Designing a nanobody against Pneumocystis POP5

The target is POP5 from Pneumocystis, a protein subunit of the RNA-processing enzymes ribonuclease P and MRP.

Target sequence: MVRFKSRYIVFQIFQENQLISTLFNTNWTEHKPFIPIKLSDKLTTLTSHNLLNLIKEHVYLNFGDWGQGLIAASLNIKYYSPATHTGIIRVSRQHYRLVWAVLTFIKTIQDQPILIRVLRINGTIKKAKMFLIQRNQDLLIKEKFRKNI

Starting nanobody: DVQLVESGGGLVHPGGSLRLSCAASGRTFDILAMGWFRQAPGKDREFVAAISWYALLPYYADSVQGRFTISRDNDKNSVYLQMNSLKPEDTAVYYCAARSRFTRNFTESNVDYWGRGTQVTVSS

Predicted structure:
Amino acid sequence: MVRFKSRYIVFQIFQENQLISTLFNTNWTEHKPFIPIKLSDKLTTLTSHNLLNLIKEHVYLNFGDWGQGLIAASLNIKYYSPATHTGIIRVSRQHYRLVWAVLTFIKTIQDQPILIRVLRINGTIKKAKMFLIQRNQDLLIKEKFRKNI
Amino acid sequence: DVQLVESGGGLVHPGGSLRLSCAASGRTFDILAMGWFRQAPGKDREFVAAISWYALLPYYADSVQGRFTISRDNDKNSVYLQMNSLKPEDTAVYYCAARSRFTRNFTESNVDYWGRGTQVTVSS
């Protein structure tokens, strides 16, 4: 019997205006650490259910019934934080690159321009959760330091 | 058990505009796409336009491309069809339709919920 193996895609959603400001800001006197930034109010209603269906719609758009068939049994959202817009996607080891590609193709959510950045691919949910915990602790330390300056 | 209620139909001169609305109520959690079909007298019901519920990706029949625009408000379970440059051949009963499945293009056979229809008449 072949063991079913999964990959865990750790991701974060950024607003495009946030990314545009970073790219075109010519003033380098301010330190801009990587800090989770609250998305617009329109995106505060995003849930793991909505996000899962959005991803499935884009899999269908880009890869049709073939792509849907490849990921249908394995694709799931294991974690999603509405506060930080970070999450963890489970998908089969064989097809995770298809889902990764789809995440990079998503340009809007609820009519808001966004970017989904893949932060890490892990082989276990435990490693994926530990990565997010460590990352969030690092970001909170940097945010406290920034505010004290 | 989703209920769909259309509004905005009426009589308009050729070249005019109308805006159709469709409000969904009930167990709307299951909706994955909404759209519009139309049926002219003596003809089969045909696809007009649809929009995916979460990605908001619109698609149109060739006969209405560039003239009709489908949209959805995030805050409401409503879909709108802006119909511009109306022609006499656009005269039909327009039906709101909703689908709860990730399947092929929006077709009459894969619609799960229908509205009652609203009449659009384009005449001099």

The site is a helical stretch from target His49 to Gln68, flanked by loops carrying Thr45, Leu46 and Ile109 to Asp111. Numbering runs sequentially along each chain, without an antibody scheme. Every structure and outcome here is computed, and no affinity has been measured.

Each variant mutates the binder and is compared with the running best. At first that is the starting nanobody, which has no reliably modelled position on the target, so its contacts are unknown.

What happens when Tyr54Ala + Thr103Ser trims side chains in CDR2 and CDR3? Result: predicted binding is weaker. The placement remains uncertain, so contacts offer no explanation.

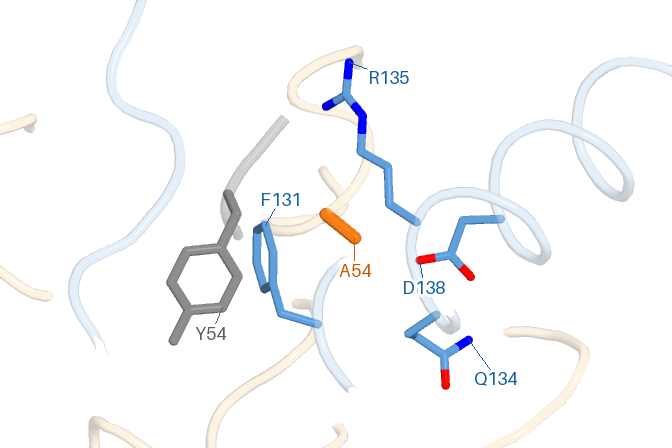
Tyr54Ala near target Phe131, Gln134 and Arg135, with the old binder overlaid on the new pose (in close-ups, old side chains are gray, new ones orange and target residues blue). Only one of the repeated predictions is pictured each time, with dashes for its possible hydrogen bonds; the text counts only contacts that most of the models share.

How does Trp53Ile + Leu57Phe + Phe102Arg fare, swapping hydrophobic groups in CDR2 and adding a charge to CDR3? Result: it weakens predicted binding, again without a dependable pose to interpret.

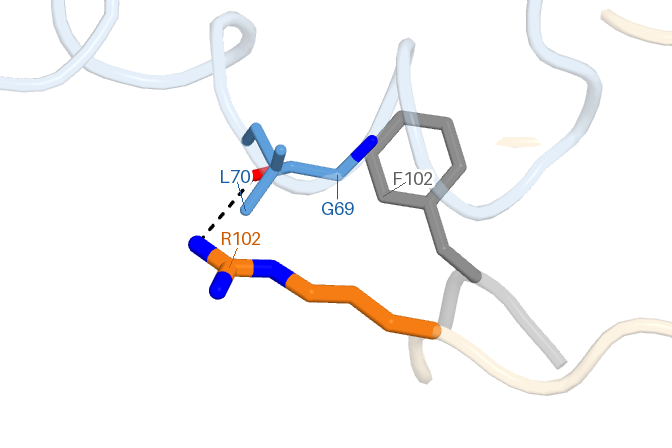
Phe102Arg near target Gly69 and Leu70, with the old binder overlaid on the new pose.

What does Phe29Gly + Tyr54Lys do by removing aromatic rings from CDR1 and CDR2? Result: binding is predicted to be weaker, and the nanobody still does not settle.

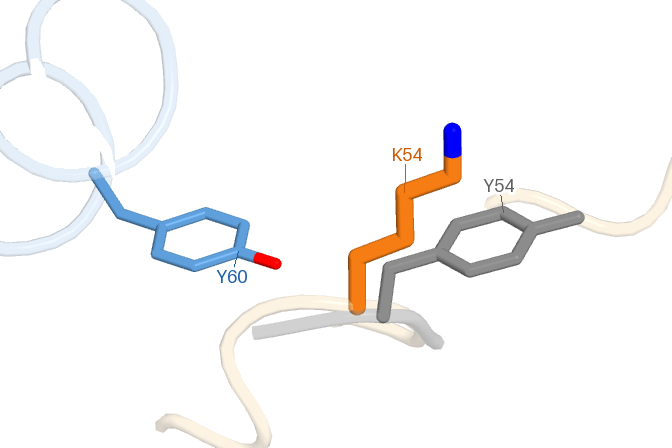
Tyr54Lys near target Tyr60, with the old binder overlaid on the new pose.

What about Phe29Ser + Tyr54Met + Ala55Gly, which replaces those rings and makes CDR2 more flexible? Result: predicted binding comes out weaker, with no trustworthy contacts to say why.

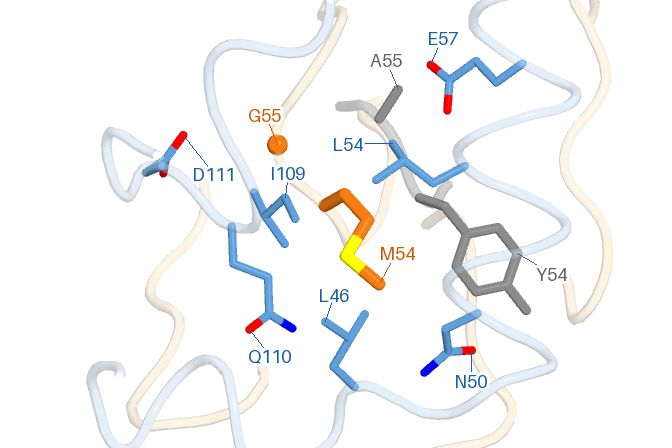
Tyr54Met and Ala55Gly near target Leu46, Asn50, Leu54 and Gln110.

And Phe29Ile + Tyr54Arg, with a branched hydrophobe and a long, positive side chain? Result: this also gives weaker predicted binding and an uncertain pose. The starting design remains the running best.

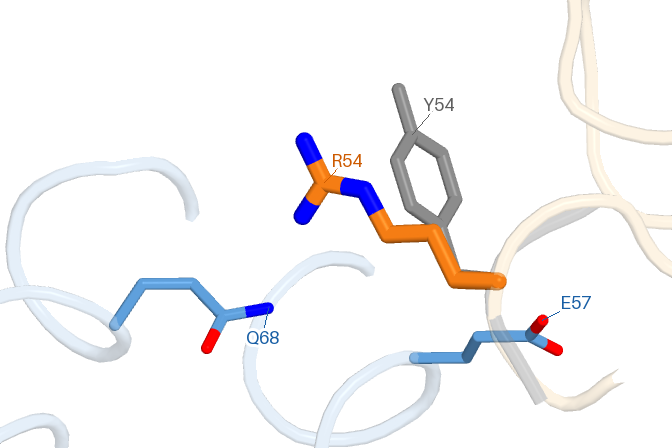
Tyr54Arg near target Glu57 and Gln68, with the old binder overlaid on the new pose.

What follows from Leu32Ala, which shortens a CDR1 side chain? Result: predicted binding is much stronger, and this becomes the running best. A well-defined pose appears, with Ala32 against target Asn53. Since the mutation comes alone, it earns the credit. Leucine may simply be too bulky to let the loops approach the helix.

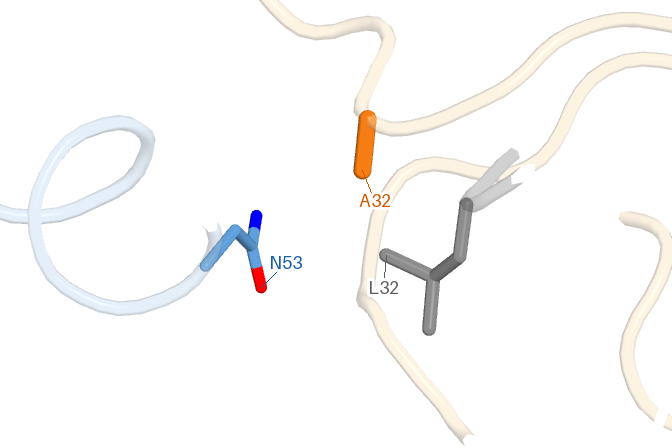
Leu32Ala beside target Asn53.

How does Ala55Ser + Arg104Ser compare? Ala55 in CDR2 grazes target Leu54, Glu57 and His58, while Arg104 in CDR3 lies against target Tyr60 and forms a salt bridge with Asp65. Result: predicted binding strengthens, and both mutations are kept. Ser55 hydrogen-bonds to target Glu57 and His58. Ser104 keeps the contact with target Tyr60 and hydrogen-bonds to Asp65, while the binder's Trp53 loses a backbone bond to target Gln110. Small hydroxyl groups seem to suit these acidic partners, though either mutation could drive the gain.

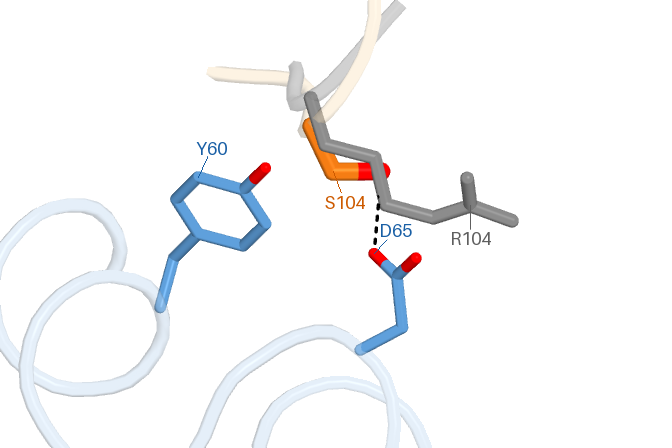
Arg104Ser beside target Tyr60 and Asp65.

What does Ser52Asn + Tyr54His + Tyr59Thr do to CDR2? Ser52 and Tyr59 hydrogen-bond to target Glu57. Tyr54 hydrogen-bonds to target Thr45 and Asn50, nestles among Leu46, Asn50, Ile109 and Gln110, and pairs its backbone with that of Gln110. Result: binding is modelled as weaker. The pose shifts, leaving Asn52 merely touching target Glu57 and Thr59 without a steady partner. His54 moves to target Leu54 and Glu57, and binder Leu56 leaves target Gln110 and Asp111. New contacts elsewhere apparently cannot replace the hold on the target's loops.

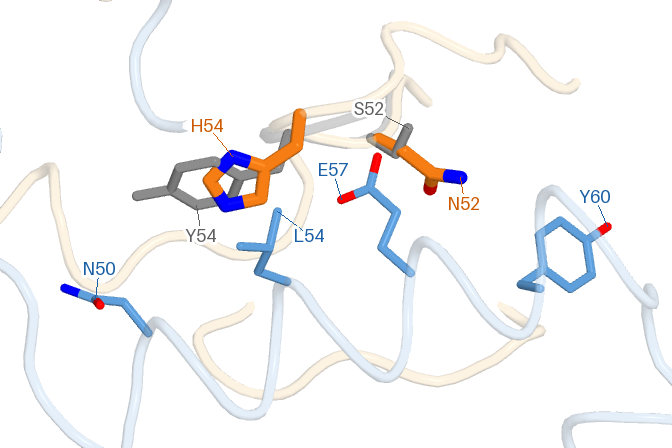
Tyr54His and Ser52Asn near target Asn50, Leu54, Glu57 and Tyr60, with the old binder overlaid on the new pose.

What comes of Ser55Ala + Leu57Arg + Phe102Glu? Ser55 bonds to target Glu57 and His58, and Leu57 touches target Leu61. Phe102 in CDR3 rests on target Asn53, Lys56, Glu57 and Tyr60, its backbone bonding to Asn53. Result: predicted binding is far weaker, and the pose becomes unreliable. Replacing a broad ring with an acid beside target Glu57 is a plausible cause, though it is not isolated.

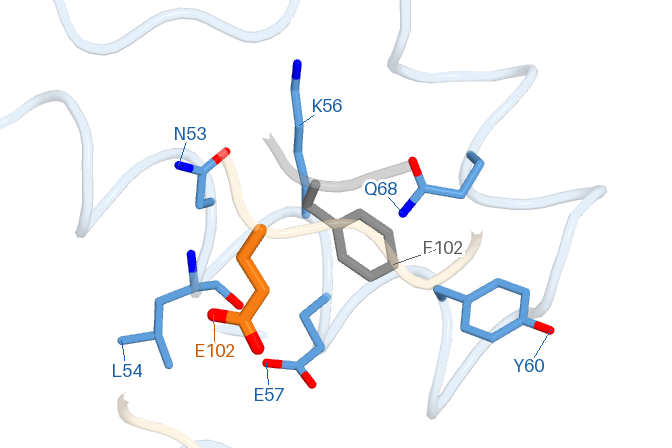
Phe102Glu near target Asn53, Lys56, Glu57 and Tyr60, with the variant overlaid on the earlier pose.

How does Ser52Lys + Tyr59Arg fare, putting positive charges in place of hydroxyls that bond to target Glu57? Result: predicted binding weakens sharply, and no clear pose survives. Opposite charges attract, but these long side chains probably fit poorly around the glutamate.

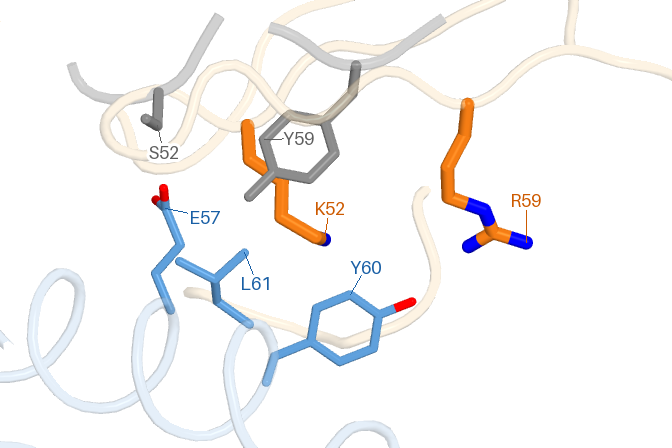
Ser52Lys and Tyr59Arg near target Glu57, Tyr60 and Leu61.

What about Leu57Lys + Ser100Asn? Leu57 touches target Leu61, and Ser100 in CDR3 bonds through its backbone to target His49 and Asn53. Result: stronger predicted binding makes this the running best. Both new residues retain those contacts, lysine presumably using its hydrocarbon stem. Binder Trp53 regains its backbone bond to target Gln110, while binder Ser55 loses its bond to target His58. The contacts do not clearly explain the gain.

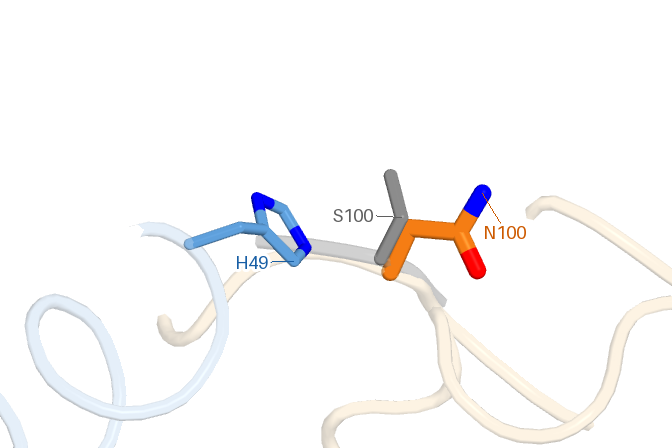
Ser100Asn beside target His49.

What happens with Ser52Lys + Trp53His + Leu56Gln? Ser52 bonds to target Glu57, the Trp53 backbone bonds to target Gln110, and Leu56 leans on target Gln110 and Asp111. Result: the prediction is for much weaker binding. In a shifted pose, Lys52 lies against target Glu57 and Tyr60 without a salt bridge, and His53 and Gln56 only brush Glu57. Binder Tyr54 leaves target Thr45 and Leu46, and binder Asp30 loses its backbone bond to target His49. CDR2 seems to have slipped off the target's loops.

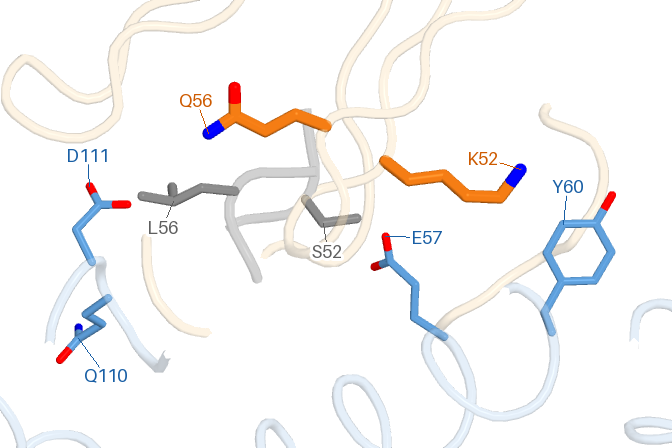
Ser52Lys and Leu56Gln near target Glu57, Tyr60, Gln110 and Asp111.

How does Ala32Leu + Ser55Val + Asn100Asp compare? Ala32 touches target Asn53, Ser55 bonds to target Glu57, and the Asn100 backbone bonds to target His49 and Asn53. Result: predicted binding is much weaker, with no settled pose. Restoring leucine fits the earlier suggestion of crowding, but the lost hydroxyl and added charge may also contribute.

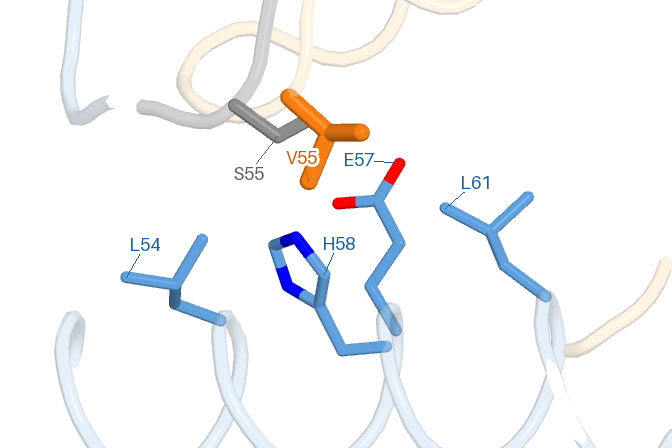
Ser55Val near target Leu54, Glu57, His58 and Leu61.

What does Tyr59Met + Asn100His do? Tyr59 bonds to target Glu57 and lies against it and Leu61, while Asn100 holds target His49 and Asn53 through its backbone. Result: a large drop in predicted binding strength accompanies loss of the defined pose. Methionine cannot supply tyrosine's hydroxyl, and histidine may crowd the close backbone approach.

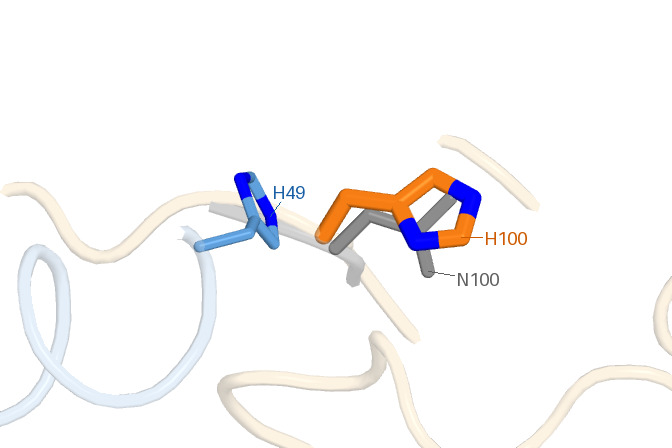
Asn100His beside target His49.

What follows from Tyr54Gln + Leu56Phe + Phe102Gly? Tyr54 sits between target Asn50 and the flanking loops, Leu56 meets target Gln110 and Asp111, and Phe102 covers the helix from target Asn53 to Tyr60. Result: predicted binding is far weaker, and the placement is uncertain. Removing rings from both ends of the interface probably costs too much packing.

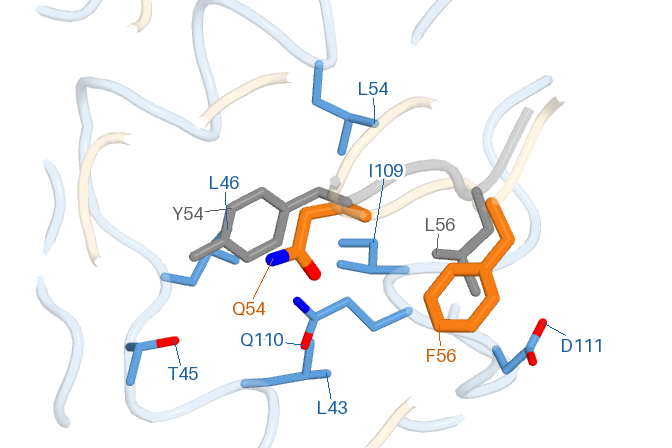
Tyr54Gln and Leu56Phe near target Thr45, Leu46, Ile109 and Gln110, with the variant overlaid on the earlier pose.

And Tyr54Ser alone, which keeps a hydroxyl but removes the ring touching target Leu46, Asn50, Ile109 and Gln110? Result: this weakens predicted binding greatly. Ser54 retains the backbone pairing with target Gln110 and touches target Leu54, and binder Trp53 gains contact with target Gln110. However, the ring's packing and the bonds to target Thr45 and Asn50 disappear. Tyrosine appears to matter both for filling this space and for carrying its hydroxyl far enough.

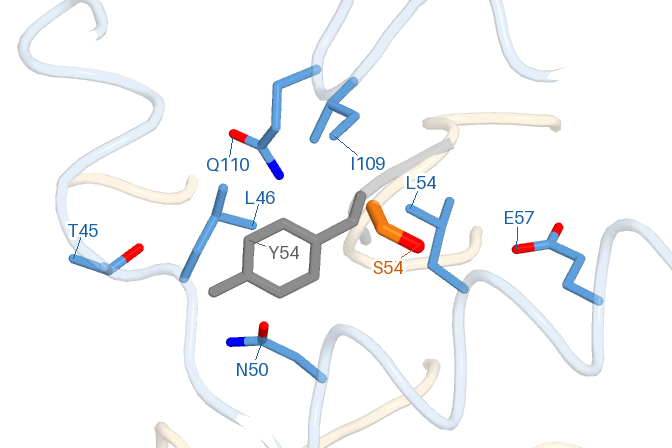
Tyr54Ser among target Thr45, Leu46, Asn50, Ile109 and Gln110.

How does Ser52Asp + Tyr59Phe + Phe102Trp fare? Ser52 and Tyr59 bond to target Glu57, and Phe102 rests against that residue and its helical neighbors. Result: binding is predicted to be much weaker, without a dependable pose. Aspartate could repel the glutamate, phenylalanine lacks the bonding hydroxyl, and tryptophan may be too large. Their separate effects are unknown.

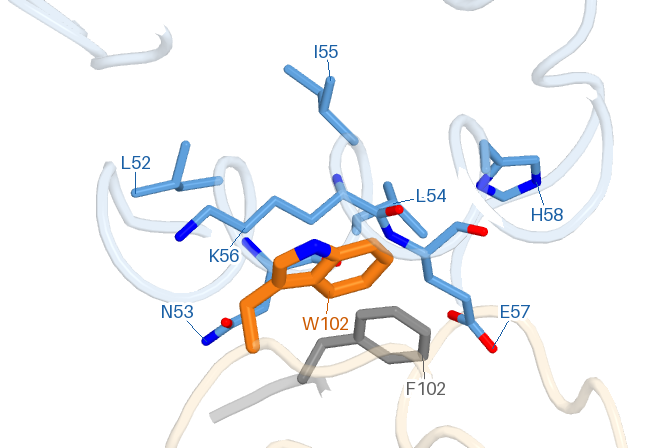
Phe102Trp near target Asn53, Lys56 and Glu57, with the variant overlaid on the earlier pose.

What comes of Phe29Ser + Lys57His + Arg101Asn? Phe29 in CDR1 skims target Asn50, Lys57 touches target Leu61, and Arg101 in CDR3 just reaches target Asn53. Result: predicted binding is stronger, and these mutations are carried forward. Ser29 still skims target Asn50, His57 touches target Leu61, and Asn101 lightly meets target His49 and Asn53. Such similar contacts leave the gain unexplained.

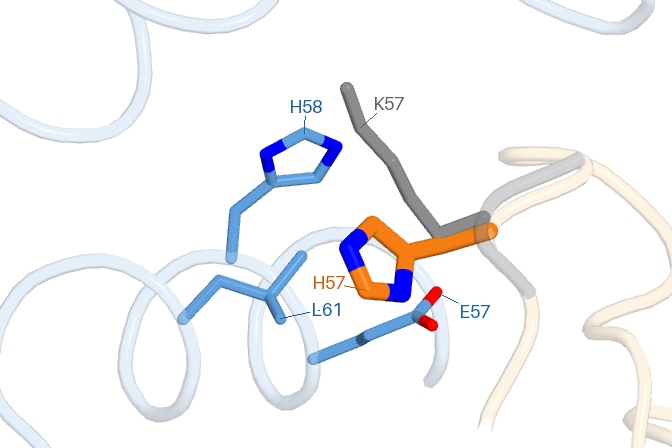
Lys57His near target Glu57, His58 and Leu61.

That variant is the overall best, with a confidently modelled interface and much stronger predicted binding than the start. It carries Phe29Ser + Leu32Ala + Ala55Ser + Leu57His + Ser100Asn + Arg101Asn + Arg104Ser.

Final sequence: DVQLVESGGGLVHPGGSLRLSCAASGRTSDIAAMGWFRQAPGKDREFVAAISWYSLHPYYADSVQGRFTISRDNDKNSVYLQMNSLKPEDTAVYYCAARNNFTSNFTESNVDYWGRGTQVTVSS

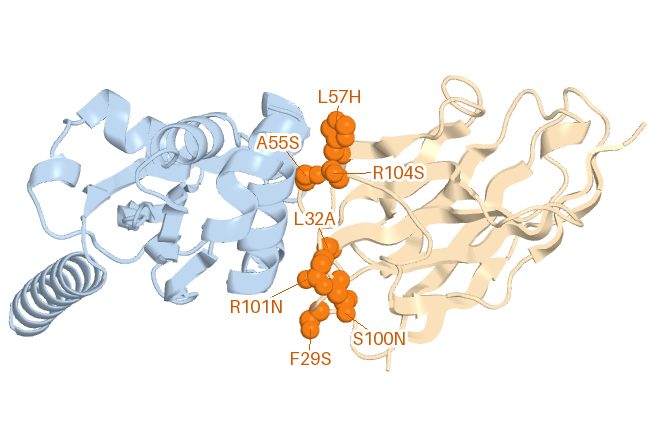
The whole final complex, with the target pale blue, the binder pale orange and side chains that differ from the start as orange spheres.

For this target, the predictions favor a small residue at binder position 32, facing target Asn53, and tyrosine at binder position 54, reaching between the target's helix and loops. Single mutations support these two preferences directly.

The remaining preferences are inferred from contacts and combined mutations. The models favor hydroxyls on binder Ser52, Ser55 and Tyr59 around target Glu57, with binder Phe102 lying along the helix and Ser104 meeting target Tyr60 and Asp65. Binder Trp53 and Leu56 hold the target's Gln110 loop, while the backbones of binder Asp30 and Asn100 bond to target His49. Binder position 57 accepts leucine, lysine or histidine against target Leu61. The predictions argue against bulk at binder position 32, stripping the rings from Tyr54 or Phe102, and replacing the hydroxyls around target Glu57 with charged or nonpolar groups.